# Mutating a helical minibinder against the chaperone NapD

The binder covered a surface of Pectobacterium NapD made almost entirely of β-strands, where small valine, alanine and serine side chains lay among aromatic and charged ones. It was a 93-residue minibinder that met these strands mainly through helices 1 and 4.

Target sequence: MSTVWHVCSVVVHVKTERMAAVSDVLEKLPNVEVAASDSDTGKMAVVLESDSEDTLLKHIASIRELAGVLAVSLVYHQLDEQSQGEEIP

Starting binder: MNEIEEIREKIRSILRFLFSAVESEEDLEEAREELERLVREFAEIVEGEEEEKAMEILKALEEKSEGTLYYLIMSANRFLAILKLMERKAKQQ

Modelled complex:
């Protein structure tokens, strides 16, 4: 089964005093990158990658549960080959 | 290659700007115009699937012509994801 690359981007909104702690946790997650952030507003652009959609969803759920995280908004994810393979509900 | 990295850095700068709680319609319009220019520049560099994805972003920007902060952030973030995917493909070579 060929590898399918999943890339997902989310906007994470955190309490500003918690941004450093949240960022430290995110940097420890495999294939998670803080692409941009603003400490004054607590907004973070986070890019997640994996060969498994389940892994991306688990990471997003973990981020949502971190202390100080107010919201995680899924922007959109790009699938390398998903468009051809899942016609079955 | 260096052209793609320059585009990526400019998108990151736009995101930081948008994250700074921009409220001015003038500033939002300027950011929209710059993002649209970057998407068109990228589309001229690439072909096929990546070009199609870039055109989808451009169309979304035009359809959400309200210029709201939320939609601009979403569009820039989506563009970052596309660039990251392309960068991954290049590394496999």
């Amino acid at each position: 089964m060929s590898t399918v690359w999943h890339v997902c981007s989310v906007v994470v909104h955190v309490k500003t005093e918690r941004m450093a702690a949240v960022s430290d946790v995110l940097e420890k997650l495999p294939n998670v990158e803080v692409a941009a952030s603003d400490s004054d507003t607590g907004k973070m652009a986070v890019v997640l990658e994996s060969d498994s959609e389940d892994t991306l969803l688990k990471h997003i759920a973990s981020i949502r549960e971190l202390a100080g995280v107010l919201a995680v908004s899924l922007v959109y994810h790009q699938l390398d080959e998903q468009s051809q393979g899942e016609e079955i509900p | 290659m260096n052209e793609i990295e320059e585009i990526r850095e400019k998108i990151r700068s736009i995101l930081r700007f948008l994250f700074s709680a921009v409220e001015s319609e003038e500033d939002l319009e300027e950011a929209r115009e710059e993002l649209e220019r970057l998407v068109r520049e990228f589309a001229e560099i690439v072909e096929g699937e990546e070009e199609e994805k870039a055109m989808e972003i451009l169309k979304a920007l035009e359809e959400k012509s309200e210029g709201t902060l939320y939609y601009l952030i979403m569009s820039a973030n989506r563009f970052l994801a596309i660039l990251k995917l392309m960068e991954r493909k290049a590394k496999q070579q």

All structures and effects on binding described here came from computation rather than experiment. Each round mutated the template, meaning the best design up to that point, and was compared with it.

## Round 1: F19L

F19, on binder helix 1, lay against target A36, S37, K43, M44 and A45 and made a backbone hydrogen bond to T41. With leucine there, the design scored level with the template. L19 kept all of these except M44 and A45, and binder L15 picked up A45, so a somewhat smaller hydrophobic residue seemed adequate.

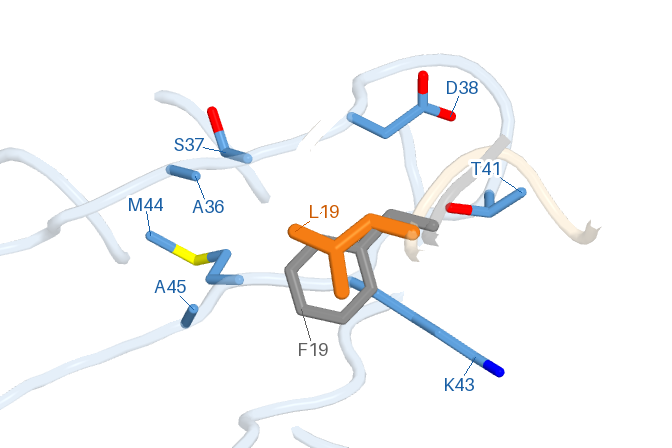
F19L near target A36, K43, M44 and A45, with the old side chain gray, the new one orange and target residues blue. The close-ups each come from a single predicted structure, whose polar contacts are dashed; only those that persist from model to model count as bonds in the text.

## Round 2: S20V

The neighboring S20 only grazed target D38 and T41. Valine scored below the template, and the complex could not be modelled with confidence. A branched, nonpolar side chain may have suited this polar spot poorly.

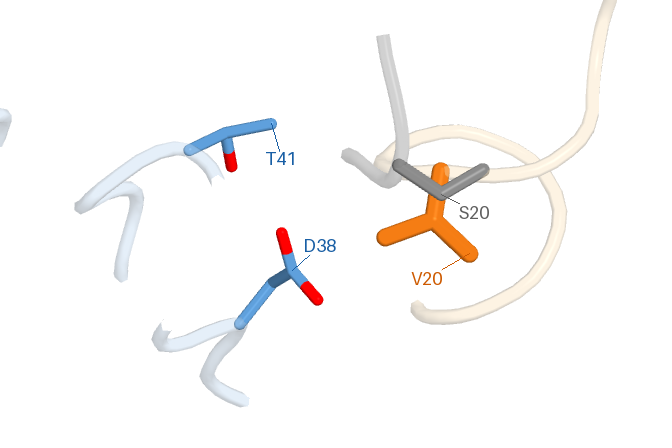
S20V beside target D38 and T41.

## Round 3: E49N

On binder helix 3, E49 sat close to another negative charge, target D80. Exchanging it for neutral asparagine left the design about even with the template. N49 just brushed target Q82, and the repulsion it removed had probably been minor.

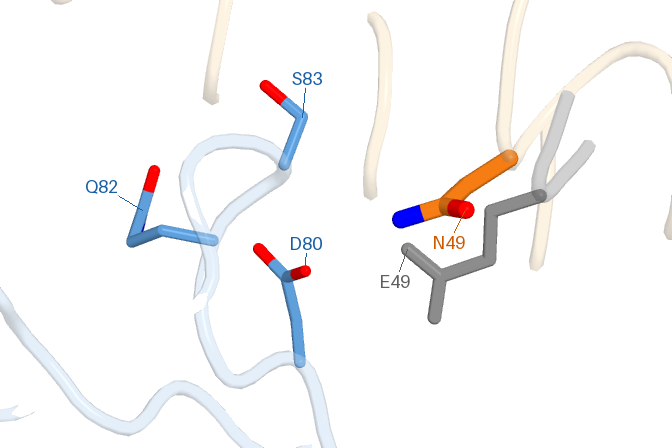
E49N with target D80, Q82 and S83.

## Round 4: R78S and A81F

On binder helix 4, R78 rested against target Y76, while A81 lightly touched V7 and S9. The double mutant scored below the template and had no reliable placement. Losing the arginine contact or crowding the strand with a phenyl ring could each have been responsible.

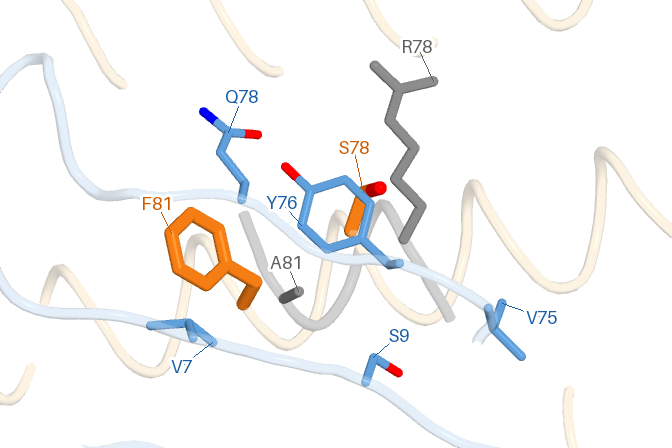
R78S and A81F near target V7, S9 and Y76.

## Round 5: A81H

Binder A81, with its faint contacts to target V7 and S9, was next changed alone. Histidine scored below the template. No dependable model of the complex emerged, but the ring was plausibly too large or too polar for the space between helix and strand.

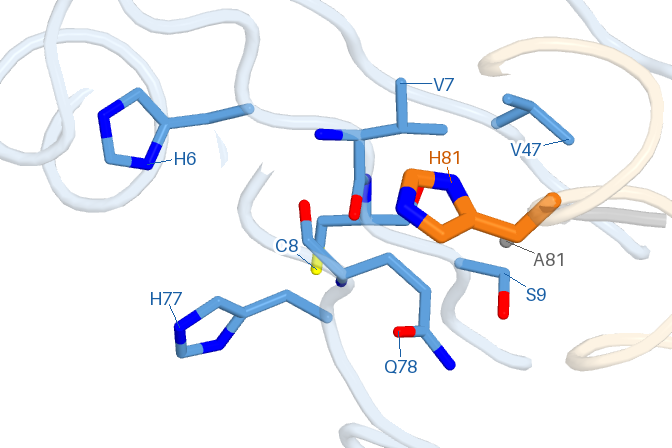
A81H, laid onto the template's pose, among target V7, C8, S9 and V47.

## Round 6: K53Q

K53, on binder helix 3, leaned on target Q78. The glutamine variant scored on a par with the template. Q53 formed a hydrogen bond to Q78, and binder R12 gained contact with target A35. One modest interaction had apparently replaced another.

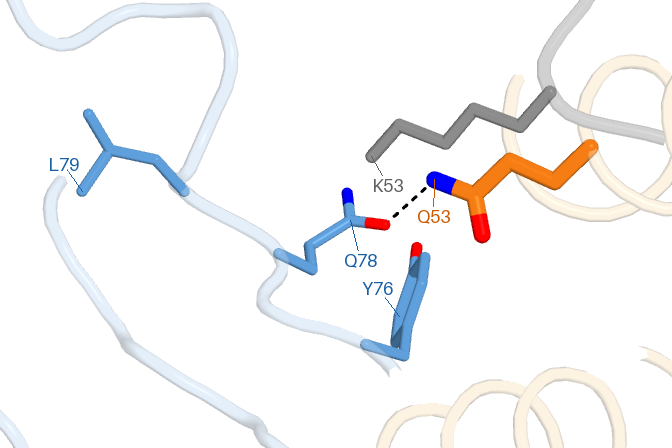
K53Q beside target Y76, Q78 and L79.

## Round 7: N77R and L85M

On helix 4, binder N77 touched target S9 and V75 and made backbone-involving hydrogen bonds with S9 and V10. Binder L85 met target V7 and D80. Together the mutations scored far below the template, leaving the binding mode uncertain. A long arginine may have been unable to reproduce the asparagine's close fit to the strand, although this round did not separate the two changes.

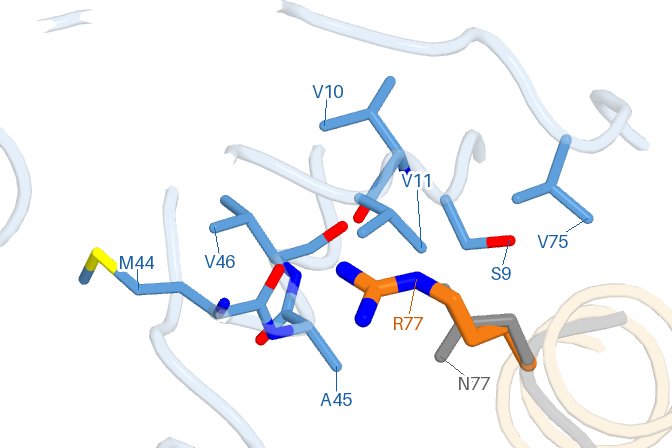
N77R, overlaid on the template's pose, with target S9, V10 and V75.

## Round 8: K84S and R88M

Farther along helix 4, binder K84 contacted target V7, V47 and E49, forming salt bridges with E33 and E49. Binder R88 lay on target W5 and also paired with target E49. Without these two positive charges, the design scored about the same as the template. It sat differently, however, with S84 against target V75 and M88 against V11 and K43. The tie therefore said little about what the salt bridges were worth in the original arrangement.

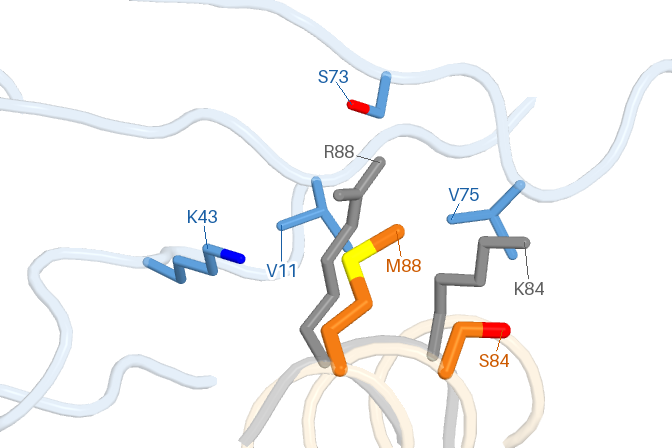
K84S and R88M near target V11, K43 and V75, with the old binder laid onto the new pose.

## Round 9: K89Y

K89, near the end of binder helix 4, formed a salt bridge with target D80. Tyrosine scored even with the template. It only skimmed target V4 and W5, suggesting that the lost charge pair had contributed little.

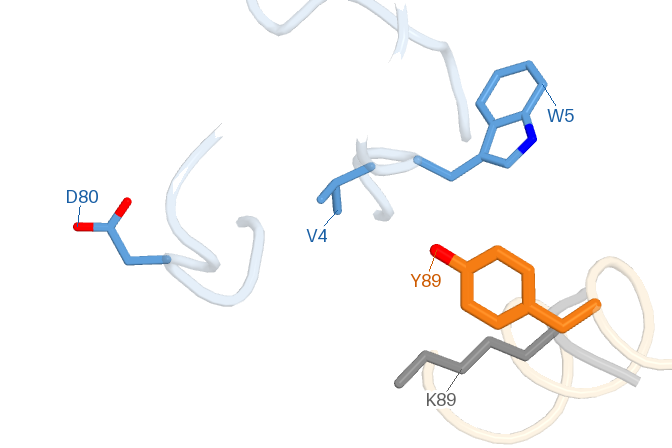
K89Y with target V4, W5 and D80.

## Round 10: R16Y

On binder helix 1, R16 made glancing contact with target A35, A36 and S37. Putting tyrosine there dropped the design below the template. The variant could not be placed reliably, and the arginine's sparse contacts did not explain the loss.

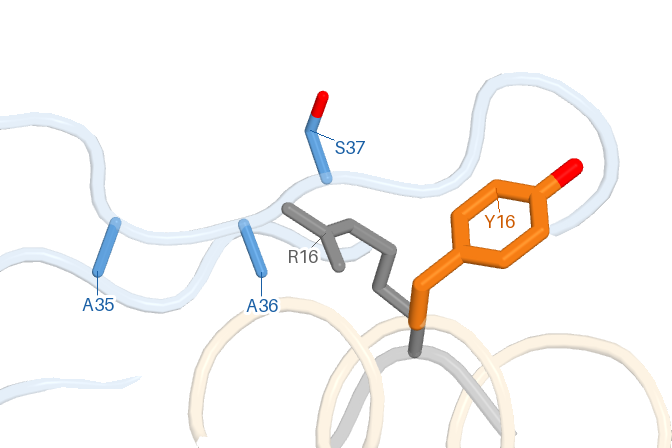
R16Y alongside target A35, A36 and S37.

## Round 11: L85I

Binder L85 sat against target V7 and D80. Its isomer isoleucine scored level with the template. I85 kept both contacts and added target Q78, while binder R12 reached target A35. The site appeared to accept either hydrophobic shape.

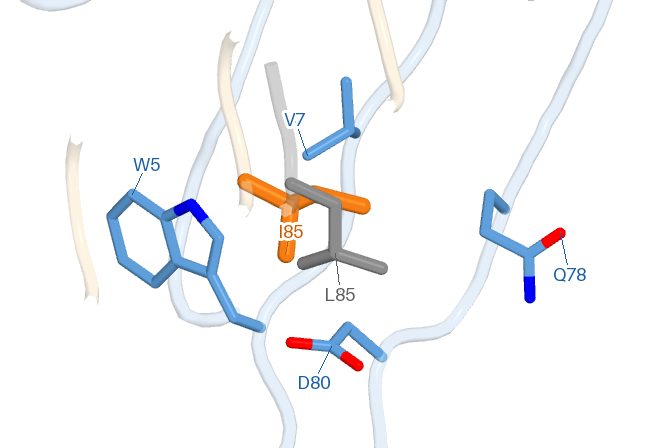
L85I near target W5, V7, Q78 and D80.

## Round 12: A21G and Q92N

A21, in a binder loop, scarcely reached target T41, and Q92, at the end of helix 4, had no lasting contact with NapD. The pair of mutations roughly tied with the template. Binder R12 again gained target A35, but neither new residue engaged the target steadily, which probably explained the tolerance.

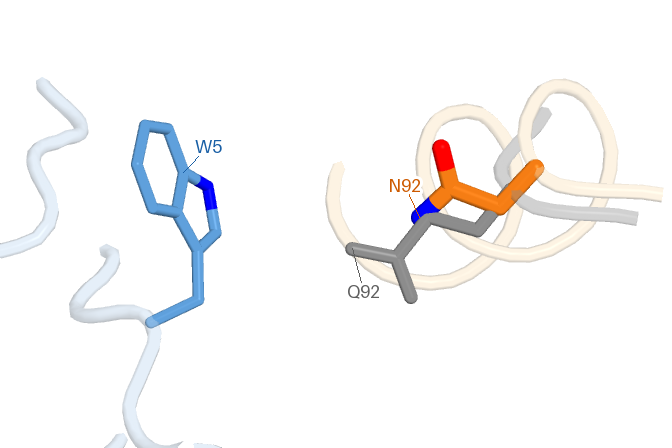
Q92N with target W5.

## Round 13: R88F

Binder R88, which lay on target W5 and formed a salt bridge with target E49, was now mutated alone. Phenylalanine scored about equal to the template. It held on to W5 without the salt bridge, so either the charge was dispensable or aromatic packing made up for it.

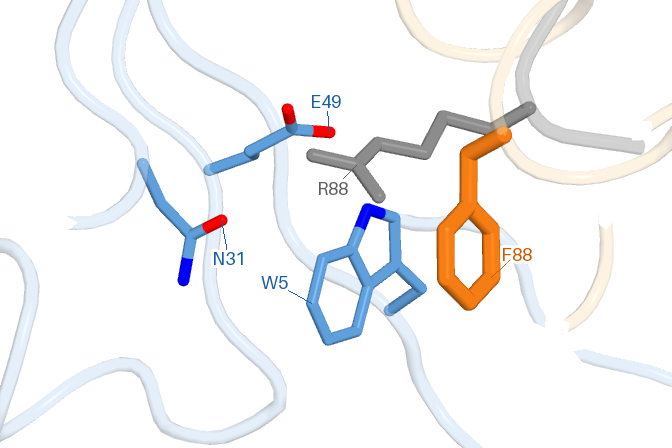
R88F beside target W5, N31 and E49.

## Round 14: A81V

The methyl group of binder A81 only just reached target V7 and S9. With valine in its place, the design scored above the template and replaced it. V81 nestled against target V7, C8, S9 and Y76. Binder N77 also gained a hydrogen bond to target S9, while binder K53 lost target Q78. Valine likely filled a small gap that alanine had left open and that the rings of histidine and phenylalanine may have overfilled.

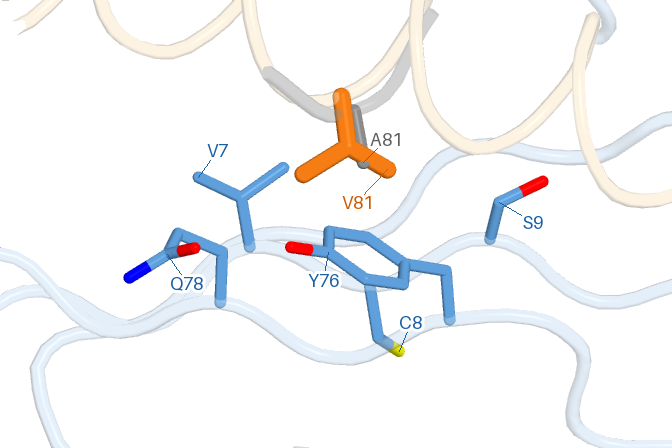
A81V among target V7, C8, S9, Y76 and Q78.

## Round 15: F19N

In the template carrying V81, binder F19 contacted target V11, A36, K43, M44 and A45 and retained its backbone hydrogen bond to T41. Asparagine scored far below that template, and no trustworthy binding geometry was found. A short, polar amide presumably could not cover this largely nonpolar patch as phenylalanine or leucine had.

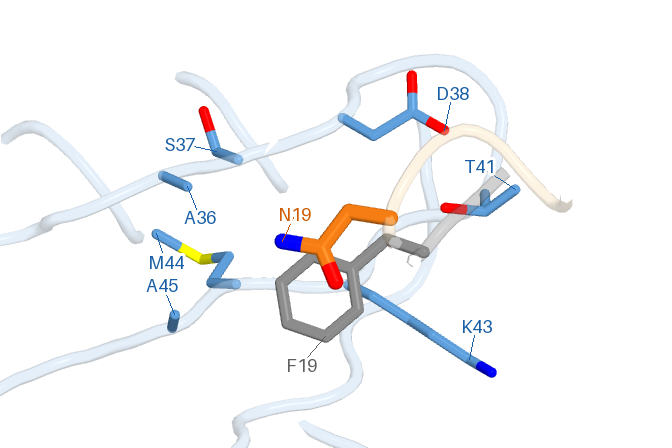
F19N near target A36, T41, K43, M44 and A45.

## Round 16: F19V and L85M

Binder F19, on that same patch, was mutated along with L85, which now touched target V7 and Q78. The result fell far below the template. V19 kept the backbone bond to target T41 and met S37, D38 and K43, but lost V11, A36, M44 and A45. M85 kept its contacts and added target D80. Elsewhere, binder N77 lost target V75, and binder R78 lost a hydrogen bond to target Y76. The contacts pointed to valine's short reach as the likelier cause, though it was not tested alone.

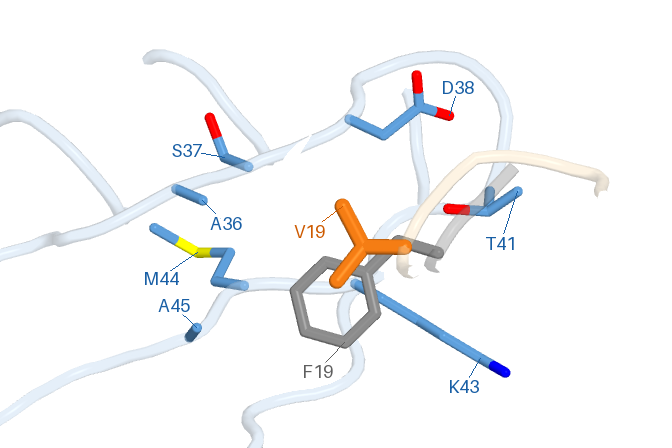
F19V with target A36, S37, D38, K43 and M44.

## Round 17: Y70D and I82T

Neither Y70 nor I82, both on binder helix 4, had any persistent contact with NapD. The double mutant scored above the template, and both mutations were carried forward. D70 and T82 likewise made no steady contact, while binder F19 traded target A36 for D38. The contacts did not account for the gain, and neither mutation could be credited individually.

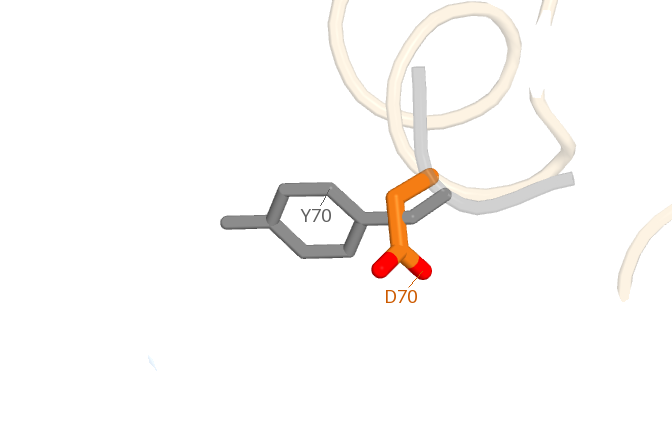
Y70D, with no target residue close enough to be drawn.

## Round 18: R88H

By this point binder R88 rested on target W5 without its earlier salt bridge. Histidine lifted the design above the template and was kept. H88 both packed against W5 and hydrogen-bonded to it, and binder L85 now reached W5 too. Binder F19 returned from target D38 to A36, and binder R12 lost a hydrogen bond to the backbone of target A35. A compact ring able to hydrogen-bond may have offered what phenylalanine could not, although the two were tried on different templates.

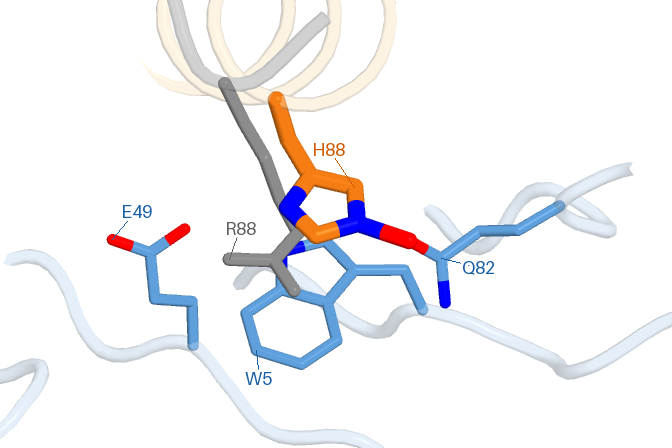
R88H beside target W5, E49 and Q82.

## Round 19: E49N and L85M

Binder E49 was only marginally in touch with target D80, while binder L85 lay against target W5, V7, Q78 and D80. This combination scored level with the template and was not kept. N49 had no steady contact, and M85 added target L79 to the leucine's partners. Methionine thus seemed tolerable, which cast more suspicion on N77R and F19V in rounds 7 and 16.

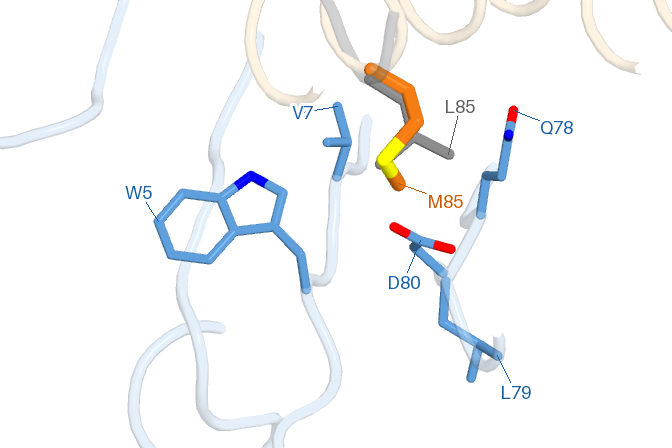
L85M among target W5, V7, Q78, L79 and D80.

## The resulting design: Y70D, A81V, I82T and R88H

The best design overall came from round 18. It scored far above the starting binder, and its interface was predicted with confidence.

Final binder: MNEIEEIREKIRSILRFLFSAVESEEDLEEAREELERLVREFAEIVEGEEEEKAMEILKALEEKSEGTLDYLIMSANRFLVTLKLMEHKAKQQ

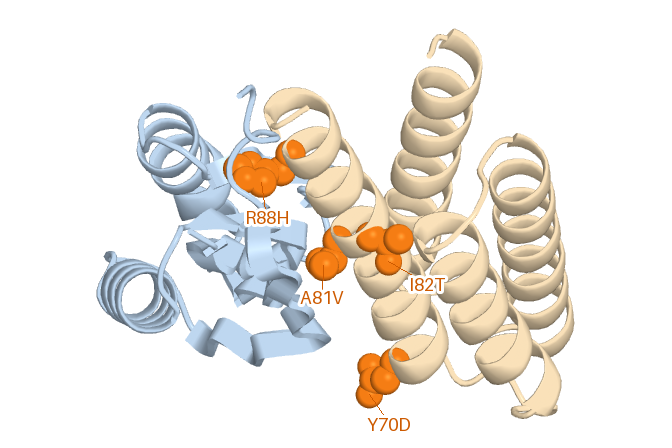
The whole final complex, with NapD pale blue, the binder pale orange and side chains that differ from the start as orange spheres.

## What the predictions favored against NapD

The predictions favored a helix 4 fitted closely to the target's strands. Binder position 81 did best with a small, branched hydrophobic residue, valine, over target V7, C8 and S9. Position 88 did best with histidine, which gave target W5 both packing and a hydrogen bond. Between them, position 85 accepted leucine, isoleucine or methionine. The final model also kept binder N77 hydrogen-bonded to target S9, binder R78 to target Y76, and binder M74 against target V75.

On helix 1, predicted binding depended on a sizeable hydrophobic residue at position 19, phenylalanine or leucine, covering the patch around target A36 and K43. Binder R12 and K84 both formed salt bridges with target E33 in the final model, though neither was tested alone. Removing the charge at binder 49, 53 or 89 made little difference.

The models argued against short or polar residues at binder 19, rings at 81, valine at 20, tyrosine at 16 and probably arginine at 77. They also favored the polar pair D70 and T82, so positions with no steady target contact were worth varying as well.